Side-chain changes in a minibinder against a DUF7673 domain-containing protein

The target was a DUF7673 domain-containing protein from Comamonadaceae.

Target sequence: MTSITHRQASATDPLRALVQFFILATCQDHGGARVAARLLLGLYNGTRFPFDLNDLRGLDAENLQLALTLLQFDARPQMEVHQWLNQMYGRTDFGMRFEHMAHAWKLKGRCKKEHLDPVPRLRWDGDAEGSQA

Starting binder sequence: MTEEEREELLEVLVAGALESLKRYAAAGEDVDPSVIEKLERFKNEPGAVREALEDPALSRELFGALDYVVDVFLRRNR

Modelled complex:
Amino acid sequence: MTSITHRQASATDPLRALVQFFILATCQDHGGARVAARLLLGLYNGTRFPFDLNDLRGLDAENLQLALTLLQFDARPQMEVHQWLNQMYGRTDFGMRFEHMAHAWKLKGRCKKEHLDPVPRLRWDGDAEGSQA
Amino acid sequence: MTEEEREELLEVLVAGALESLKRYAAAGEDVDPSVIEKLERFKNEPGAVREALEDPALSRELFGALDYVVDVFLRRNR
Repeated sequence: MTSITHRQASATDPLRALVQFFILATCQDHGGARVAARLLLGLYNGTRFPFDLNDLRGLDAENLQLALTLLQFDARPQMEVHQWLNQMYGRTDFGMRFEHMAHAWKLKGRCKKEHLDPVPRLRWDGDAEGSQA
Repeated sequence: MTEEEREELLEVLVAGALESLKRYAAAGEDVDPSVIEKLERFKNEPGAVREALEDPALSRELFGALDYVVDVFLRRNR
């Protein structure tokens, strides 16, 4: 029996997931909302807003399924997430709404250079270059 | 986010959803008129969107209407 999984999958059309995540990110004030905002910003501009995959642990089962559906959908995008919202709701300003969301949640992400040490070359079984023969 | 920022975003979605559904209905799509009526109430009644942010039953009604836009969009844009 897959009724719970099937219901979650049938309720998880990617555009529905996008709308539900945007509402969650903008209309609720708890950890799941912040995770939704971080995910959406990562899809919108992953260079400026890197998404921490560990944040998925903060989503309940229903929202996790929506997140996975949205990730799969945006992996081969026809258009950007804010452009989908523009089309569905007849607007042109969802890009600005995403920027305001980032500002409102104070979301930033950068790699700290102090954590970058030189990494030795990985050893592999039978690595000819690493052979000590 | 502030309450005012959340309310503003929902008002944008409500207005957009209402205009989109009206456009689809005018184009001949089968749009449930009760959803248009719900969105008109949320758009036109002062404080209705803010109240929906505070009341789970109103939240479900509002978000269901916004979600319905996706169903109509998908039918039209398969």

No experiment stands behind the structures or binding outcomes described here; all are computed predictions.

We began with E8Y, in the binder's first helix. Against the current lead, at this point the starting design, the variant tied on predicted affinity. E8 had formed a salt bridge with the target's R97. The tyrosine hydrogen-bonded to that arginine instead, and lay against it and nearby H100. The new contacts perhaps just made up for the lost charge pairing, and we kept E8.

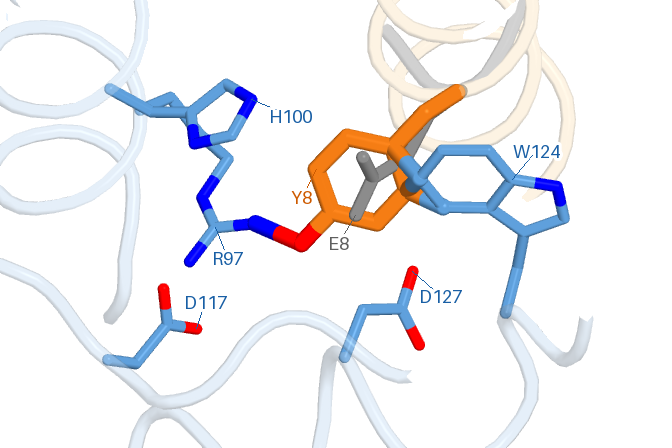
E8Y near target R97 and H100, with the old binder laid onto the new pose, the old side chain gray, the new one orange and target residues blue. Each close-up shows one of several predicted models, with close polar atoms joined by dashes; the description keeps to bonds found in a majority of the models.

Next came S20E in the first helix with F73M in the fourth: likely a far poorer binder than the current lead. S20 had hydrogen-bonded to the backbone of target M88, while the binder's F73 had rested against target L15, W84, Q87 and M88. The variant could not be placed reliably on the target, so we could not divide the blame, and dropped both changes.

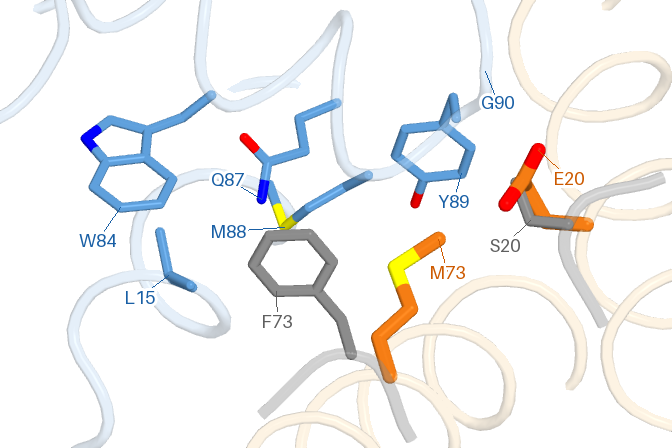
S20E and F73M with target L15, W84, Q87 and M88.

With M1Q, at the binder's tip, the predicted hold on the target was about as strong as in the current lead. Methionine had touched target T26, A104 and W105, and glutamine kept all but the tryptophan. That contact apparently mattered little, and the lead stayed as it was.

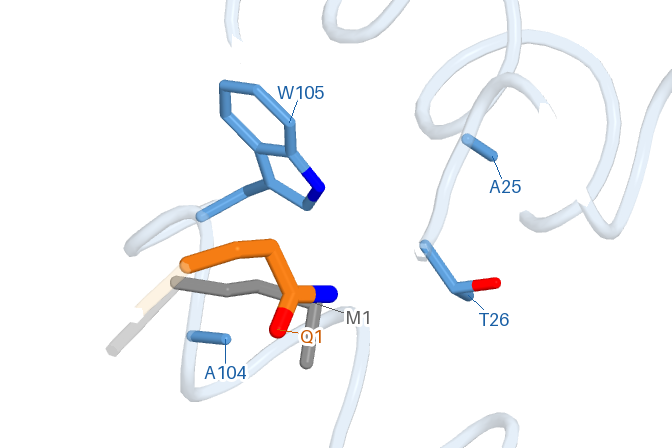
M1Q beside target T26, A104 and W105.

E5P and A17M, placed together in the current lead's first helix, shifted predicted binding sharply for the worse. E5 had touched target A104, and A17 had sat against target Y89. No dependable model of the complex emerged. Proline can disrupt a helix, and methionine needs much more room than alanine, so either could have been responsible. We kept neither.

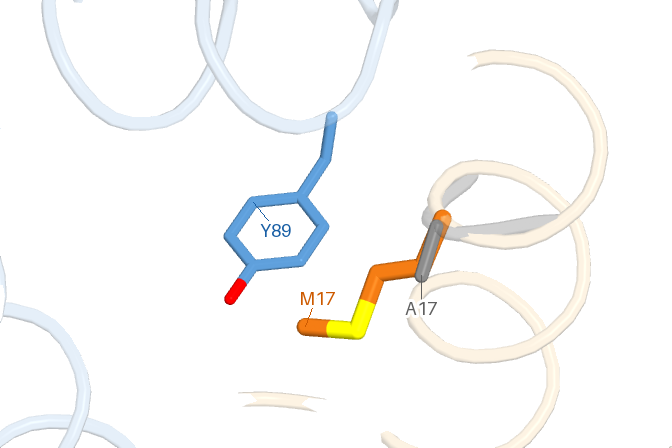
A17M near target Y89, with the variant laid onto the earlier design's pose.

D67Q, in the fourth helix, seemed to enhance predicted affinity. The aspartate had made a salt bridge with target R16. Glutamine still lay against that residue, but hydrogen-bonded to its backbone and reached target V19. A longer, neutral side chain probably suited this partly nonpolar spot, particularly as the binder's D71 already offered the arginine a negative charge. This variant became the current lead.

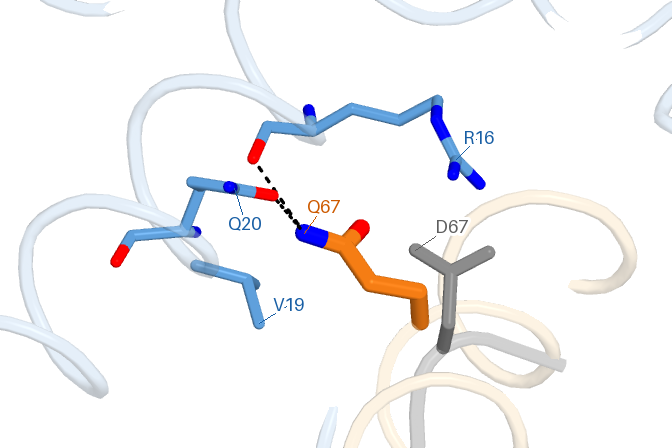
D67Q with target R16, V19 and Q20.

Against that lead, V69I, also in the fourth helix, came out level on predicted affinity. Valine and isoleucine both leaned on target Y89, and the extra carbon found no new partner. We stayed with valine.

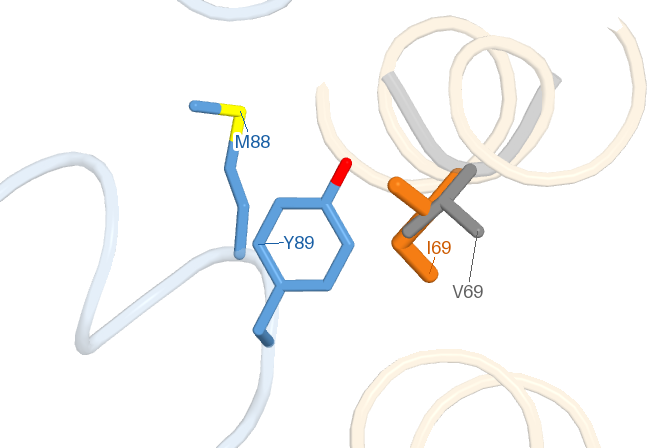
V69I beside target M88 and Y89.

Then F63V, earlier in the same helix: likely on par with the current lead. Phenylalanine had covered target I23, C27 and Q28, whereas valine met only I23. The ring's wider reach therefore seemed dispensable, though the change offered no advantage and was set aside.

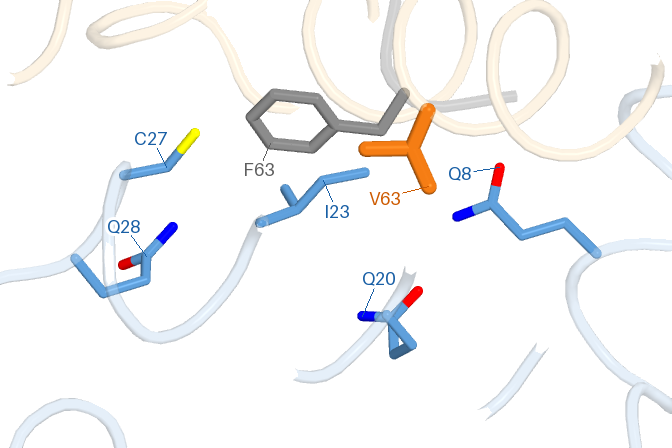
F63V near target I23, C27 and Q28.

In the L74N variant, near the end of the fourth helix, the modelled grip on the target was stronger than in the current lead. Leucine had pressed a hydrocarbon side chain against D13, a charged residue in a target loop. Asparagine gave it a hydrogen bond instead. That better chemical match plausibly explained the gain, even though some contacts elsewhere slipped away. The lead now carried D67Q and L74N.

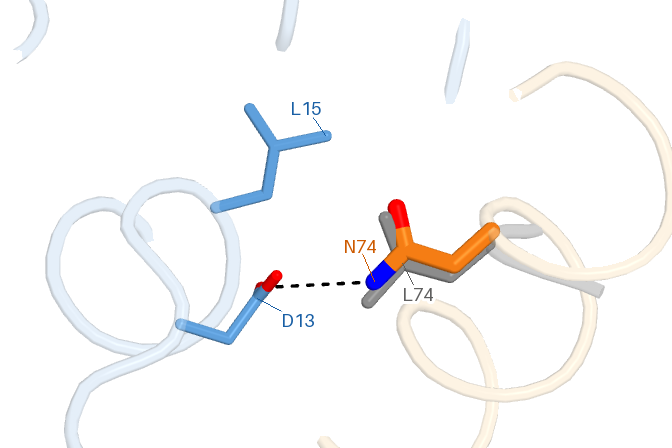
L74N with target D13 and L15.

Q67W, introduced into this lead, moved predicted binding a long way in the unfavorable direction. Tryptophan retained glutamine's contacts with target R16 and V19 and added Q20, but lost the hydrogen bond to the R16 backbone. The position appeared to reward a well-placed polar group more than bulk, so glutamine stayed.

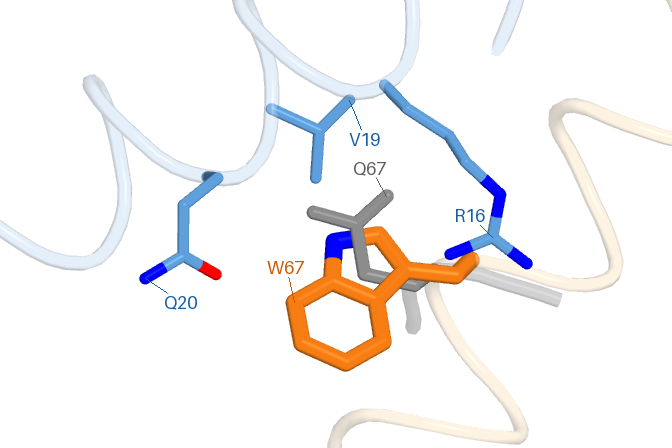
Q67W against target R16, V19 and Q20.

F63K together with D71G, both in the fourth helix, seemed to diminish predicted affinity. Lysine kept phenylalanine's contact with target I23 but not with Q28, and glycine gave up D71's salt bridge to target R16. Since valine had been tolerated at position 63, the missing bridge, or glycine loosening the helix, was a reasonable suspect. The lysine's charge could not be ruled out, however, and both changes were discarded.

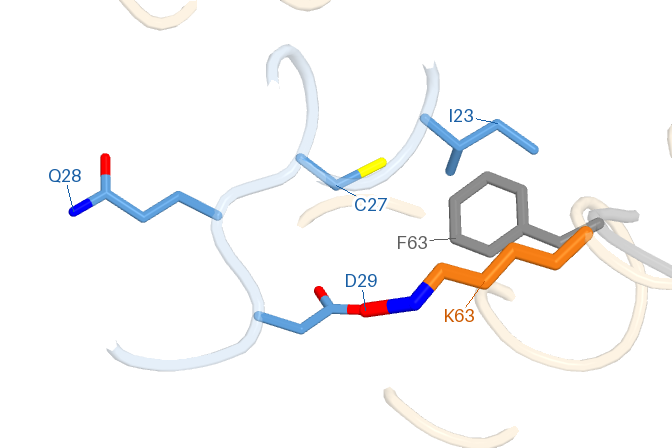
F63K near target I23, C27 and Q28.

Against the current lead, the F73L variant lost on predicted affinity. The binder's phenylalanine had fitted against target L15, W84, Q87 and M88. Leucine no longer reached W84 and only grazed the others. Being hydrophobic was apparently not enough here, where a broad aromatic ring could span the patch. We kept phenylalanine.

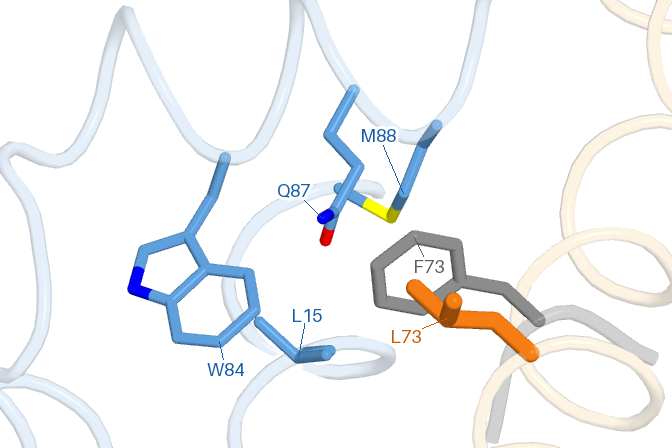
F73L with target L15, W84, Q87 and M88.

We then tried V70I, a turn earlier in that helix: likely a much poorer binder than the current lead. Isoleucine touched the same target residues as valine, L15, R16, V19 and M88, so its own contacts did not explain the drop. Nearby, though, the binder's Q67 traded its bond to the R16 backbone for one to the side chain and left V19. The extra carbon may have crowded a snug site and displaced its neighbors. Valine stayed.

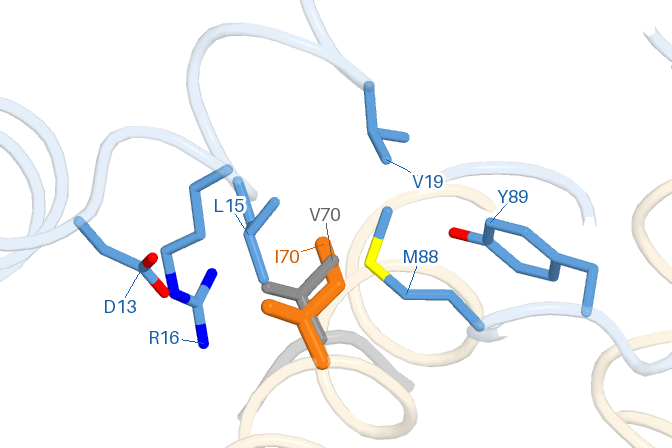
V70I among target L15, R16, V19 and M88.

With S20P, the computed association with the target was weaker than in the current lead. Serine's hydrogen bond to the backbone of target M88 disappeared, and proline hardly met that residue. Proline has no hydrogen-bond donor and may also have strained the binder's first helix, so we retained serine.

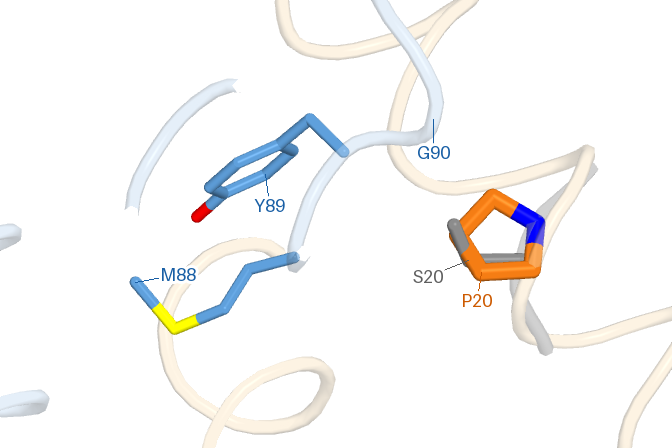
S20P near target M88, Y89 and G90.

F73Y and R78Q, placed together in the current lead, left predicted binding about where it was. Tyrosine preserved the ring's contacts with target L15, W84, Q87 and M88, and added a hydrogen bond to Q87. At the binder's tail, arginine had only brushed the target, and glutamine merely skimmed its L15. The result was consistent with an aromatic preference at binder position 73, but neither change was carried forward.

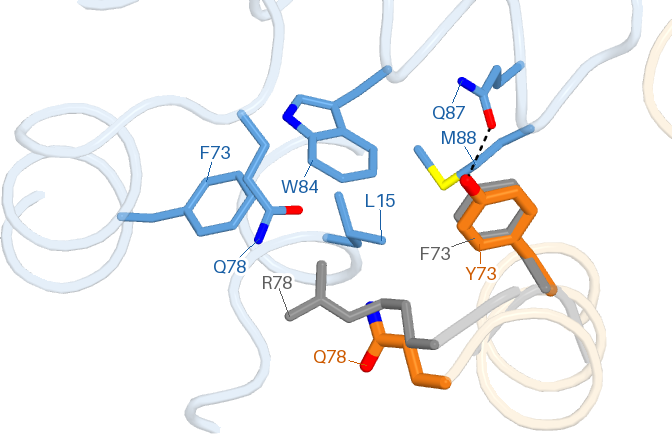
F73Y and R78Q with target L15, W84, Q87 and M88.

A17F seemed to cut predicted affinity severely. Alanine had tucked the binder's first helix against target Y89, and with phenylalanine there was no trustworthy bound arrangement to inspect. Like the earlier variant containing A17M, this suggested too little room for a large side chain. Alanine remained.

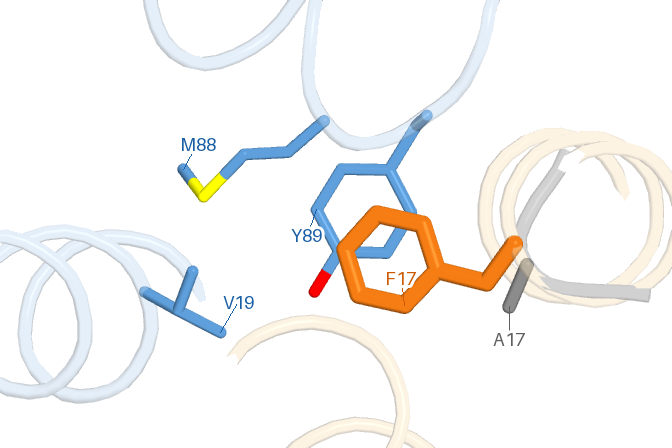
A17F near target V19, M88 and Y89, with the variant laid onto the earlier design's pose.

Against the current lead, L13F combined with F63M won on predicted affinity. In the first helix, L13 had touched target Y89 and F94, and phenylalanine extended that contact to F22 and I23. In the fourth helix, methionine kept target I23 and exchanged Q28 for Q20. Fuller occupation of an aromatic pocket was an attractive explanation, but neither change was tested alone, and other contacts shifted too, including a renewed salt bridge from binder E8 to target R97. Both changes entered the lead.

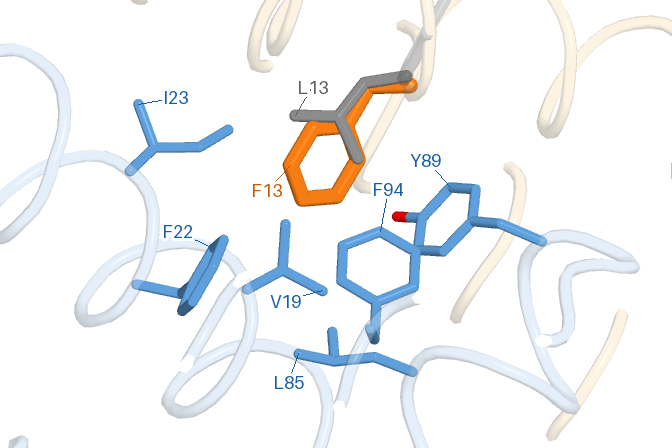
L13F among target F22, I23, Y89 and F94.

Then came L9W, in the first helix: likely a poorer binder than the current lead. Tryptophan kept leucine's contacts with target F22 and T26 and spread onto R97, H100 and M101. Meanwhile, binder E8 lost its salt bridge to R97, and binder R6 left the backbone of target Q28 to pair with D29. The large ring may have disturbed its surroundings more than its added contact could repay, and we kept leucine.

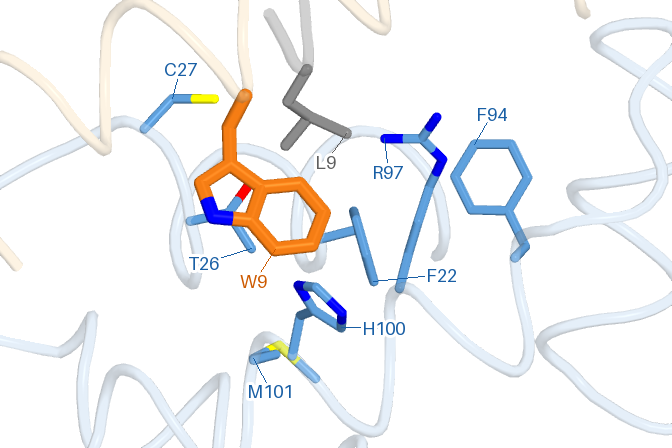
L9W with target F22, T26, R97, H100 and M101.

The best design overall thus carried L13F, F63M, D67Q and L74N. It was predicted to bind far better than the starting design, with a confidently modelled interface.

Final binder sequence: MTEEEREELLEVFVAGALESLKRYAAAGEDVDPSVIEKLERFKNEPGAVREALEDPALSRELMGALQYVVDVFNRRNR

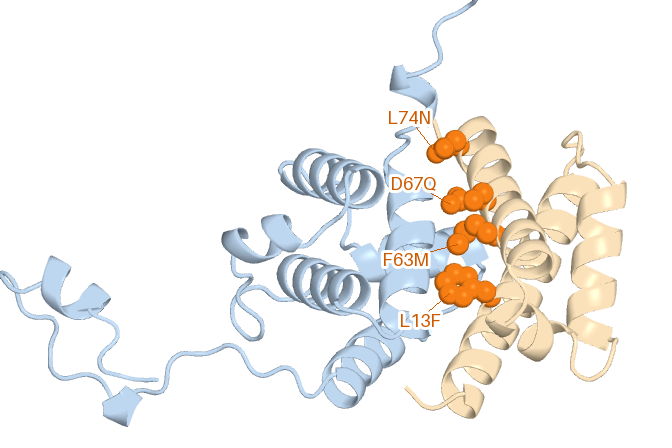
The final complex, with the target pale blue, the binder pale orange and the side chains that differ from the start shown as orange spheres.

So what did this target want? The predictions favored nonpolar side chains of well-matched size along the binder's first and fourth helices. That meant leucine at 9 against target F22 and T26, alanine at 17 against Y89, valine at 70 beside V19 and M88, and an aromatic ring at 73 across L15 and W84. Phenylalanine at 13, in the target's aromatic pocket, was favored in combination with methionine at 63.

Around those contacts, the predictions favored modestly sized polar partners: serine at 20 for the target's M88 backbone, glutamine at 67 for its R16 backbone and asparagine at 74 for its D13. The binder's D71, paired with target R16, looked worth keeping, although it was never changed alone. Binder positions 1, 8, 63 and 69 accepted the single changes tried. What the predictions discouraged was added bulk at 9, 17, 67 and 70, proline at 20, and giving up the ring at 73.